Side-chain variants of a minibinder against Vibrio RsbS

Target, the putative negative regulator of sigma-B, RsbS, from Vibrio: MESAITINSLDSTLIASIQVDLTNNVLLGFQQQLLEQIHKRSVDGVLLDLSGVGTLDRTNFEHLRKIIDSVGVMGTTCVLVGLRPGLVCALVELNVNTDGLQTVTSLEQGIELINQRRAGGA

Starting design, a minibinder of 86 residues: SVAELLKPFSKSEQREALEIVLAIFEEVRRVGDMDVLFDALLKAQREAKNGPDPAFSKLVVDTGVSASQQYPETDDIIAFLRRMLW

The site centered on a largely nonpolar target helix bearing P85, V88, C89, L91 and V92. Beside it lay the target's loop residues L83 and T98, and a more polar stretch around T103 and T105. The binder rested its third helix on this surface, with support from helices 2, 4 and 5 and from the loop leading into helix 3.

All structures and binding effects described here were computed, and none was measured in an experiment. Each round made one mutation in the incumbent, meaning the best design up to that point, and compared the variant with it.

1. L42K put a lysine in binder helix 3, where a leucine had rested against target V92. The mutation was predicted to boost binding greatly, and the variant became the incumbent. The lysine still touched V92 and added a hydrogen bond to target T98. Its hydrocarbon stem probably did the leucine's job, while its amine reached a polar partner that leucine could not use.

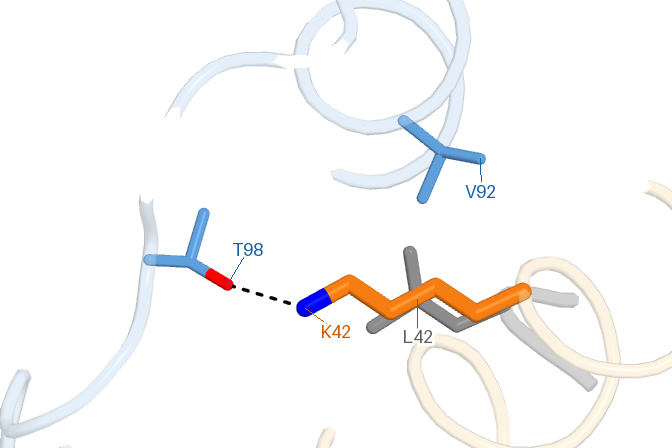
L42K beside target V92 and T98, with the old side chain in gray, the new one in orange and the target's residues in blue. These views use one predicted model apiece and draw its polar contacts as dashes; a bond that most other predictions lack is treated as absent in the text.

2. G64I added a branched side chain in binder helix 4, at a glycine that only grazed target C89. Predicted binding got a boost, so I64 was carried forward with K42. The isoleucine likewise made little contact with C89. Elsewhere, binder M34 gained packing and a backbone hydrogen bond with target T103, while binder Q45 lost its hydrogen bond to the target V92 backbone and binder V65 left target E93. The local contact did not explain the gain; replacing a flexible glycine may have steadied the helix.

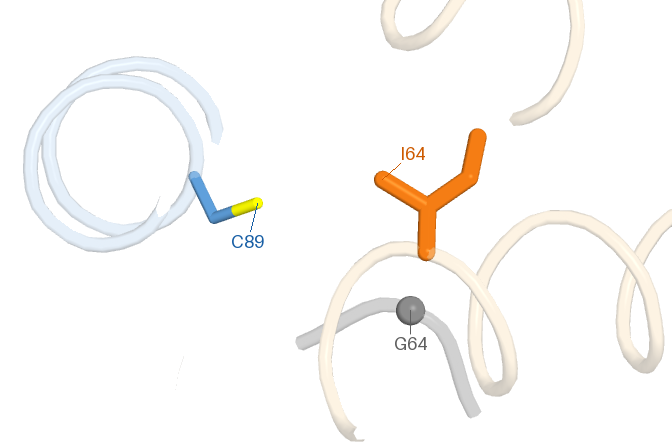
G64I, shown with target C89.

3. F38M exchanged a ring in binder helix 3 for a flexible chain. The phenylalanine had nestled among target L83, V88, L91, V92 and T98. This mutation was predicted to diminish binding and was dropped. Methionine retained only V88 and T98, and binder M34 stopped packing against target T103. A slender side chain apparently could not cover the patch as the broad ring had.

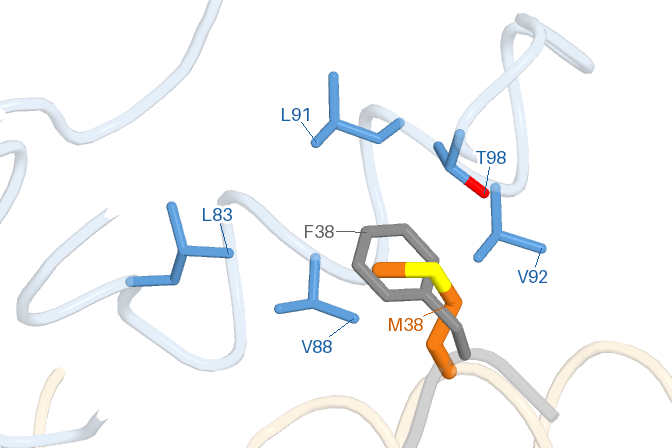
F38M among target L83, V88, L91, V92 and T98.

4. L37I swapped a leucine for its isomer in binder helix 3, where it lay against target P85 and V88. The swap sharply diminished predicted binding, and L37 stayed. Isoleucine touched the same residues, although binder M34 lost its packing with target T103. The contacts alone did not account for so large an effect. Branching next to the backbone may have fitted the space, or the helix, less well.

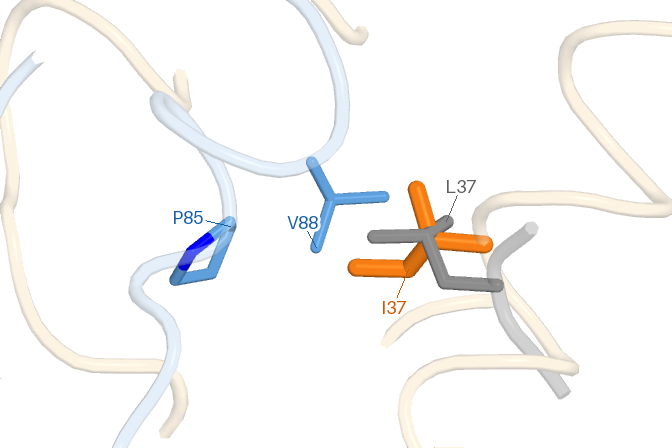
L37I next to target P85 and V88.

5. M34A cut a side chain near the start of binder helix 3 back to a methyl group. The methionine had touched target L83, P85, V88 and T103, and its backbone had hydrogen-bonded to T103. Binding was predicted to diminish greatly, and the incumbent stood. The variant could not be placed reliably on the target, so its contacts were unknown. Removing the long nonpolar chain plausibly took away an anchor.

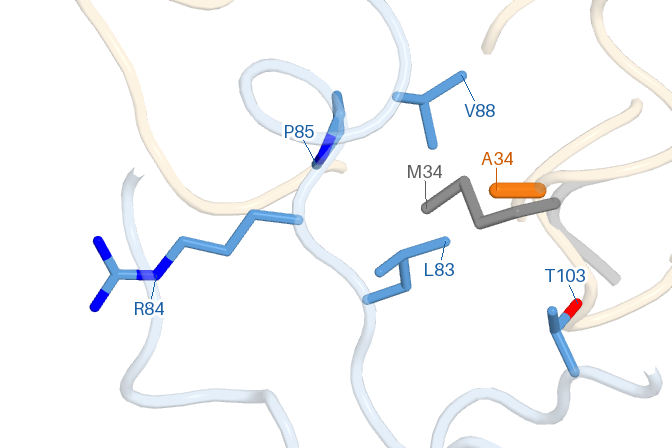
M34A, with the variant laid onto the earlier design's pose, near target L83, R84, P85, V88 and T103.

6. D33R reversed a charge in the binder loop before helix 3, where the aspartate had formed a hydrogen bond with target T103. Predicted binding was essentially unchanged, and D33 was retained. Arginine leaned against T103 instead, and a hydrogen bond appeared between the backbones of binder G32 and target T105. The gains and losses may have offset each other, and the sign of the charge seemed to matter little.

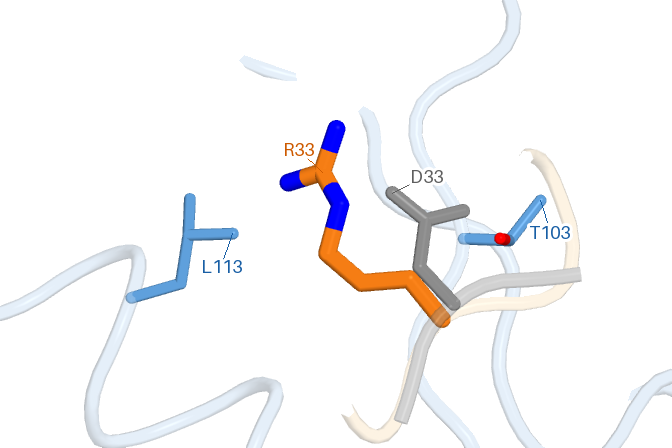
D33R with target T103 and L113.

7. L41F introduced an aromatic ring in binder helix 3, in place of a leucine that contacted target C89 and V92. The ring was predicted to diminish binding severely and was not kept. No trustworthy arrangement of the complex emerged. One reasonable inference was that the space against the target helix had too little room for a larger, stiffer side chain.

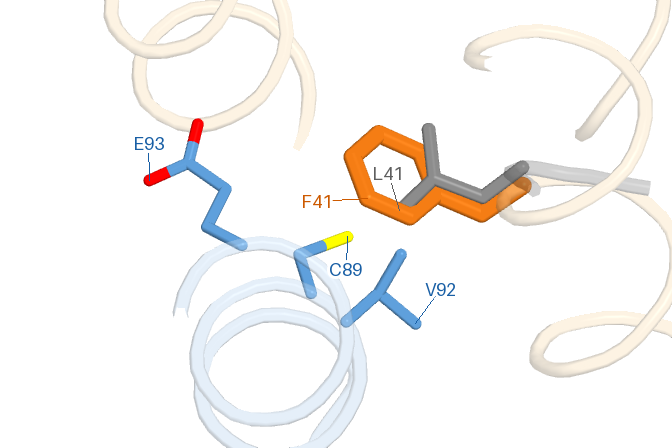
L41F near target C89, V92 and E93.

8. L37Y placed a tyrosine at the binder helix 3 position where leucine met target P85 and V88. Modelled binding diminished steeply, leaving the incumbent in place. The variant's position on the target was too uncertain for its contacts to be read. Taken with L37I, the result suggested a space closely matched to leucine, which accepted neither shifted branching nor a bulky ring with a polar tip.

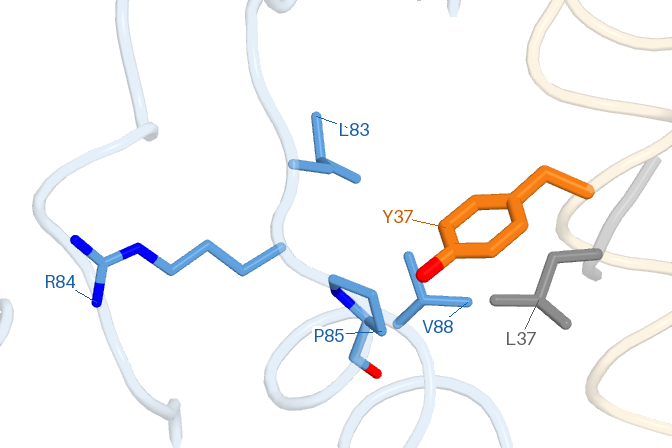
L37Y alongside target L83, R84, P85 and V88.

9. F38L substituted a smaller, aliphatic residue for the binder ring that spanned target L83, V88, L91, V92 and T98. It was predicted to diminish binding, so F38 remained. Leucine reached V88, V92 and T98, and binder M34 no longer packed against target T103. Like methionine, leucine missed target L83 and L91, which suggested that this position needed the proper reach and shape as well as nonpolar character.

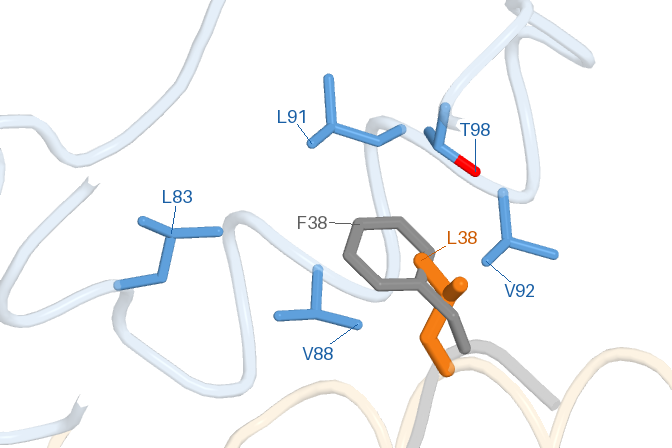
F38L with target L83, V88, L91, V92 and T98.

10. K42R kept a positive charge in binder helix 3, where the lysine touched target V92 and hydrogen-bonded to target T98. The prediction showed no appreciable change in binding, and lysine was kept. Arginine preserved both interactions and added a hydrogen bond to the backbone of target V96. Binder G32 also bonded to the target T105 backbone, while binder M34 lost its packing with target T103. Either long, basic residue seemed to meet this position's needs.

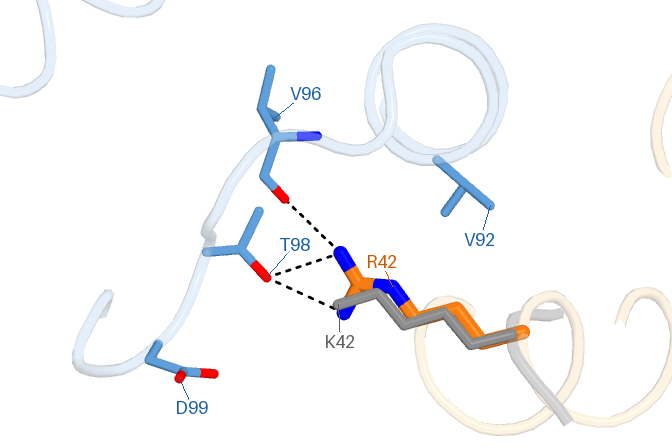
K42R beside target V92, V96, T98 and D99.

11. I77W brought a tryptophan into binder helix 5, at an isoleucine that sat against target P85. A greatly diminished binding strength was predicted, and the variant was set aside. Tryptophan still touched P85, and binder G32 gained the backbone bond to target T105, but packing was lost between binder P72 and target R84 and between binder M34 and target T103. These shifts did not clearly explain the penalty. The large indole may have crowded the surrounding binder helices.

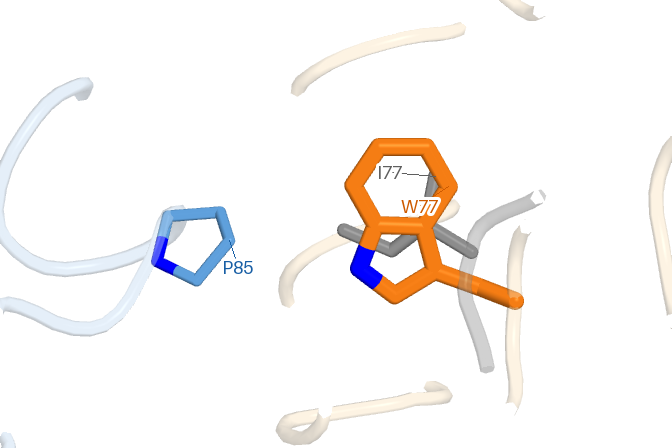
I77W, shown with target P85.

12. F38W enlarged the aromatic side chain in binder helix 3 that contacted target L83, V88, L91, V92 and T98. The mutation was predicted to diminish binding strongly, and phenylalanine again stayed. Tryptophan held all those partners except L83, and binder M34 lost its packing against target T103. Because the smaller replacements had cost less, excess bulk was a likely cause. Touching most of the same residues evidently did not guarantee the same fit.

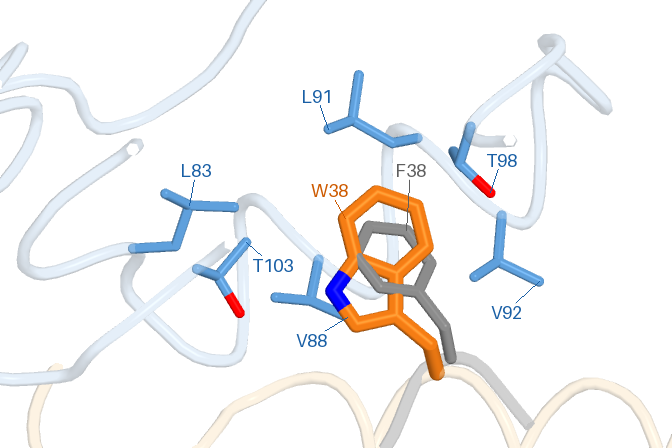
F38W among target L83, V88, L91, V92, T98 and T103.

13. M34R put a long, charged side chain in binder helix 3, where methionine lay against target L83, P85, V88 and T103 and made a backbone hydrogen bond to T103. Predicted binding diminished by a wide margin, and M34 was retained. Arginine touched V88 and hydrogen-bonded to the L83 backbone but gave up P85 and T103. Together with M34A, this implied that the position needed both length and nonpolar character.

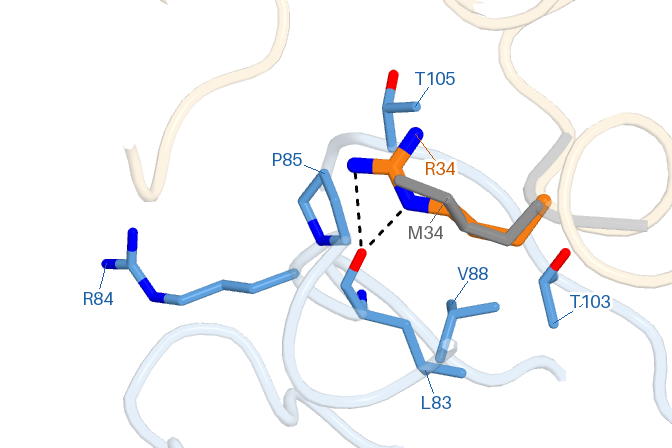
M34R near target L83, R84, P85, V88, T103 and T105.

14. T74P placed a proline in binder helix 5, at a threonine that only brushed target P85. Binding was predicted to stay about level, so the mutation was not adopted. Proline made fuller contact with P85 and binder G32 gained the backbone bond to target T105, while binder M34 lost its packing with target T103. The position was probably too peripheral for the added contact to count for much.

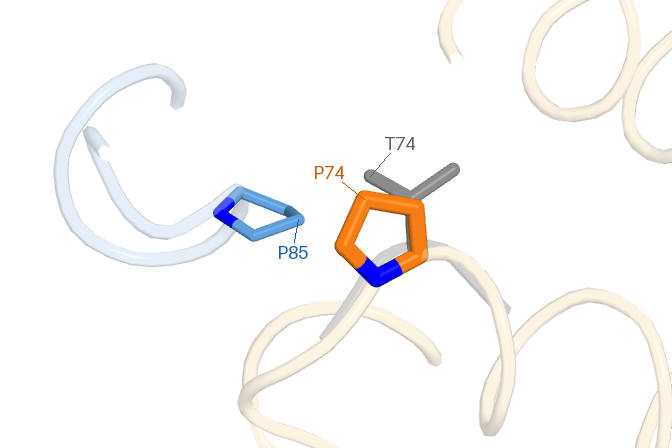
T74P next to target P85.

15. D35N turned a carboxylate in binder helix 3 into a neutral amide. In the incumbent, the aspartate made only glancing contact with target L101 and T103. The mutation was predicted to boost binding, and N35 joined K42 and I64 in a new incumbent. Asparagine formed a hydrogen bond to the L101 backbone, plausibly because an amide can donate to a carbonyl and a carboxylate cannot. Binder G32 gained the backbone bond to target T105. Binder M34 and P72 lost their packing with target T103 and R84, respectively, suggesting that neither contact was essential.

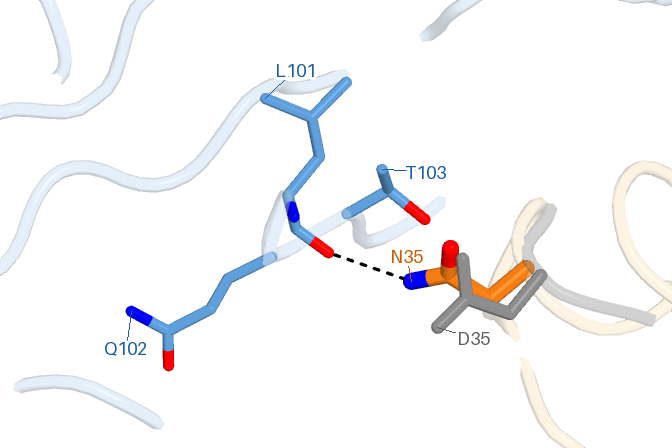
D35N beside target L101, Q102 and T103.

16. V65I lengthened by one carbon a side chain in binder helix 4 that rested on target C89. Modelled binding held roughly steady, and valine stayed. Isoleucine kept C89 and also reached target E93. Nonpolar contact with a flexible, charged residue probably offered little.

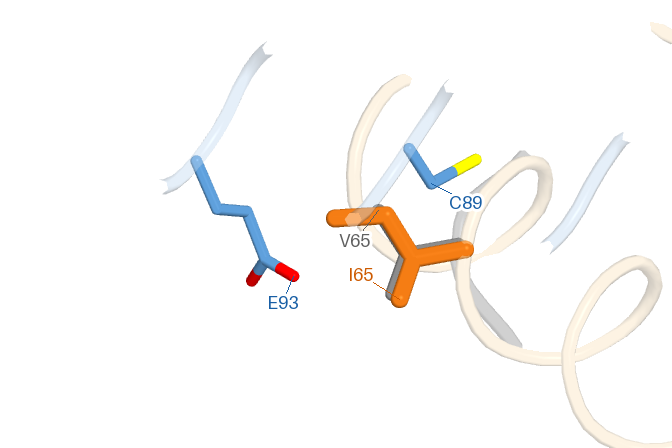
V65I with target C89 and E93.

17. L41A shortened the leucine in binder helix 3 that touched target C89 and V92. The mutation was predicted to leave binding about the same and was not carried forward. Alanine kept V92 but lost C89, while binder K42 formed a salt bridge with target D99, which may have compensated. Set beside L41F, the result suggested that this position tolerated a loss of bulk far better than a gain.

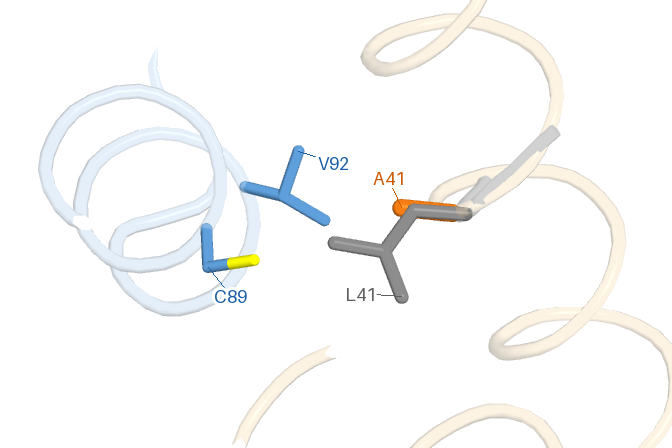
L41A near target C89 and V92.

The best design overall was the incumbent from round 15, carrying L42K+G64I+D35N. Together these mutations were predicted to boost binding greatly over the starting design, and the interface was modelled with confidence.

Final design: SVAELLKPFSKSEQREALEIVLAIFEEVRRVGDMNVLFDALKKAQREAKNGPDPAFSKLVVDTIVSASQQYPETDDIIAFLRRMLW

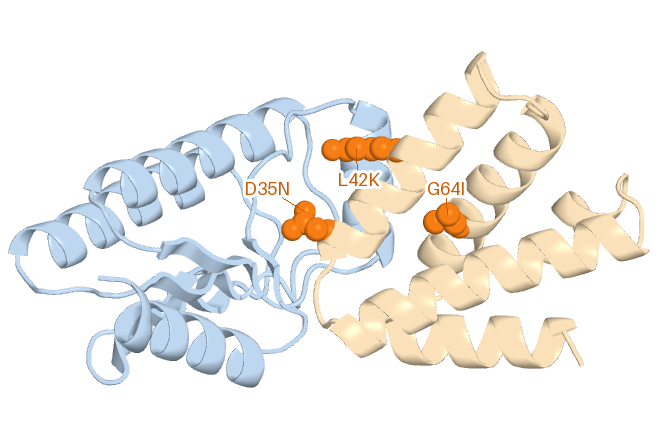
The whole final complex, with the target in pale blue, the binder in pale orange and the side chains that differ from the start as orange spheres.

For this target, the predictions favored a closely fitted nonpolar face on binder helix 3. Methionine at 34 lay across target L83, P85 and V88, leucine at 37 met target P85 and V88, and phenylalanine at 38 spanned target L83, V88, L91, V92 and T98. These positions appeared to carry the interface, since every replacement tried diminished predicted binding, even the conservative ones.

Around that face, the predictions favored polar groups with a partner in reach. At binder position 42, lysine or arginine could rest on target V92 while bonding to target T98, and at binder position 35, asparagine could bond to the target L101 backbone. Isoleucine was preferred to glycine at binder position 64, perhaps for the sake of the binder's own fold. The mutations tried at binder positions 33, 65 and 74 made little difference, and either leucine or alanine served at 41.

The changes to avoid, according to the predictions, were larger aromatic side chains at binder positions 37, 38, 41 and 77, isoleucine at 37, a smaller nonaromatic residue at 38, and a very short or charged residue at 34.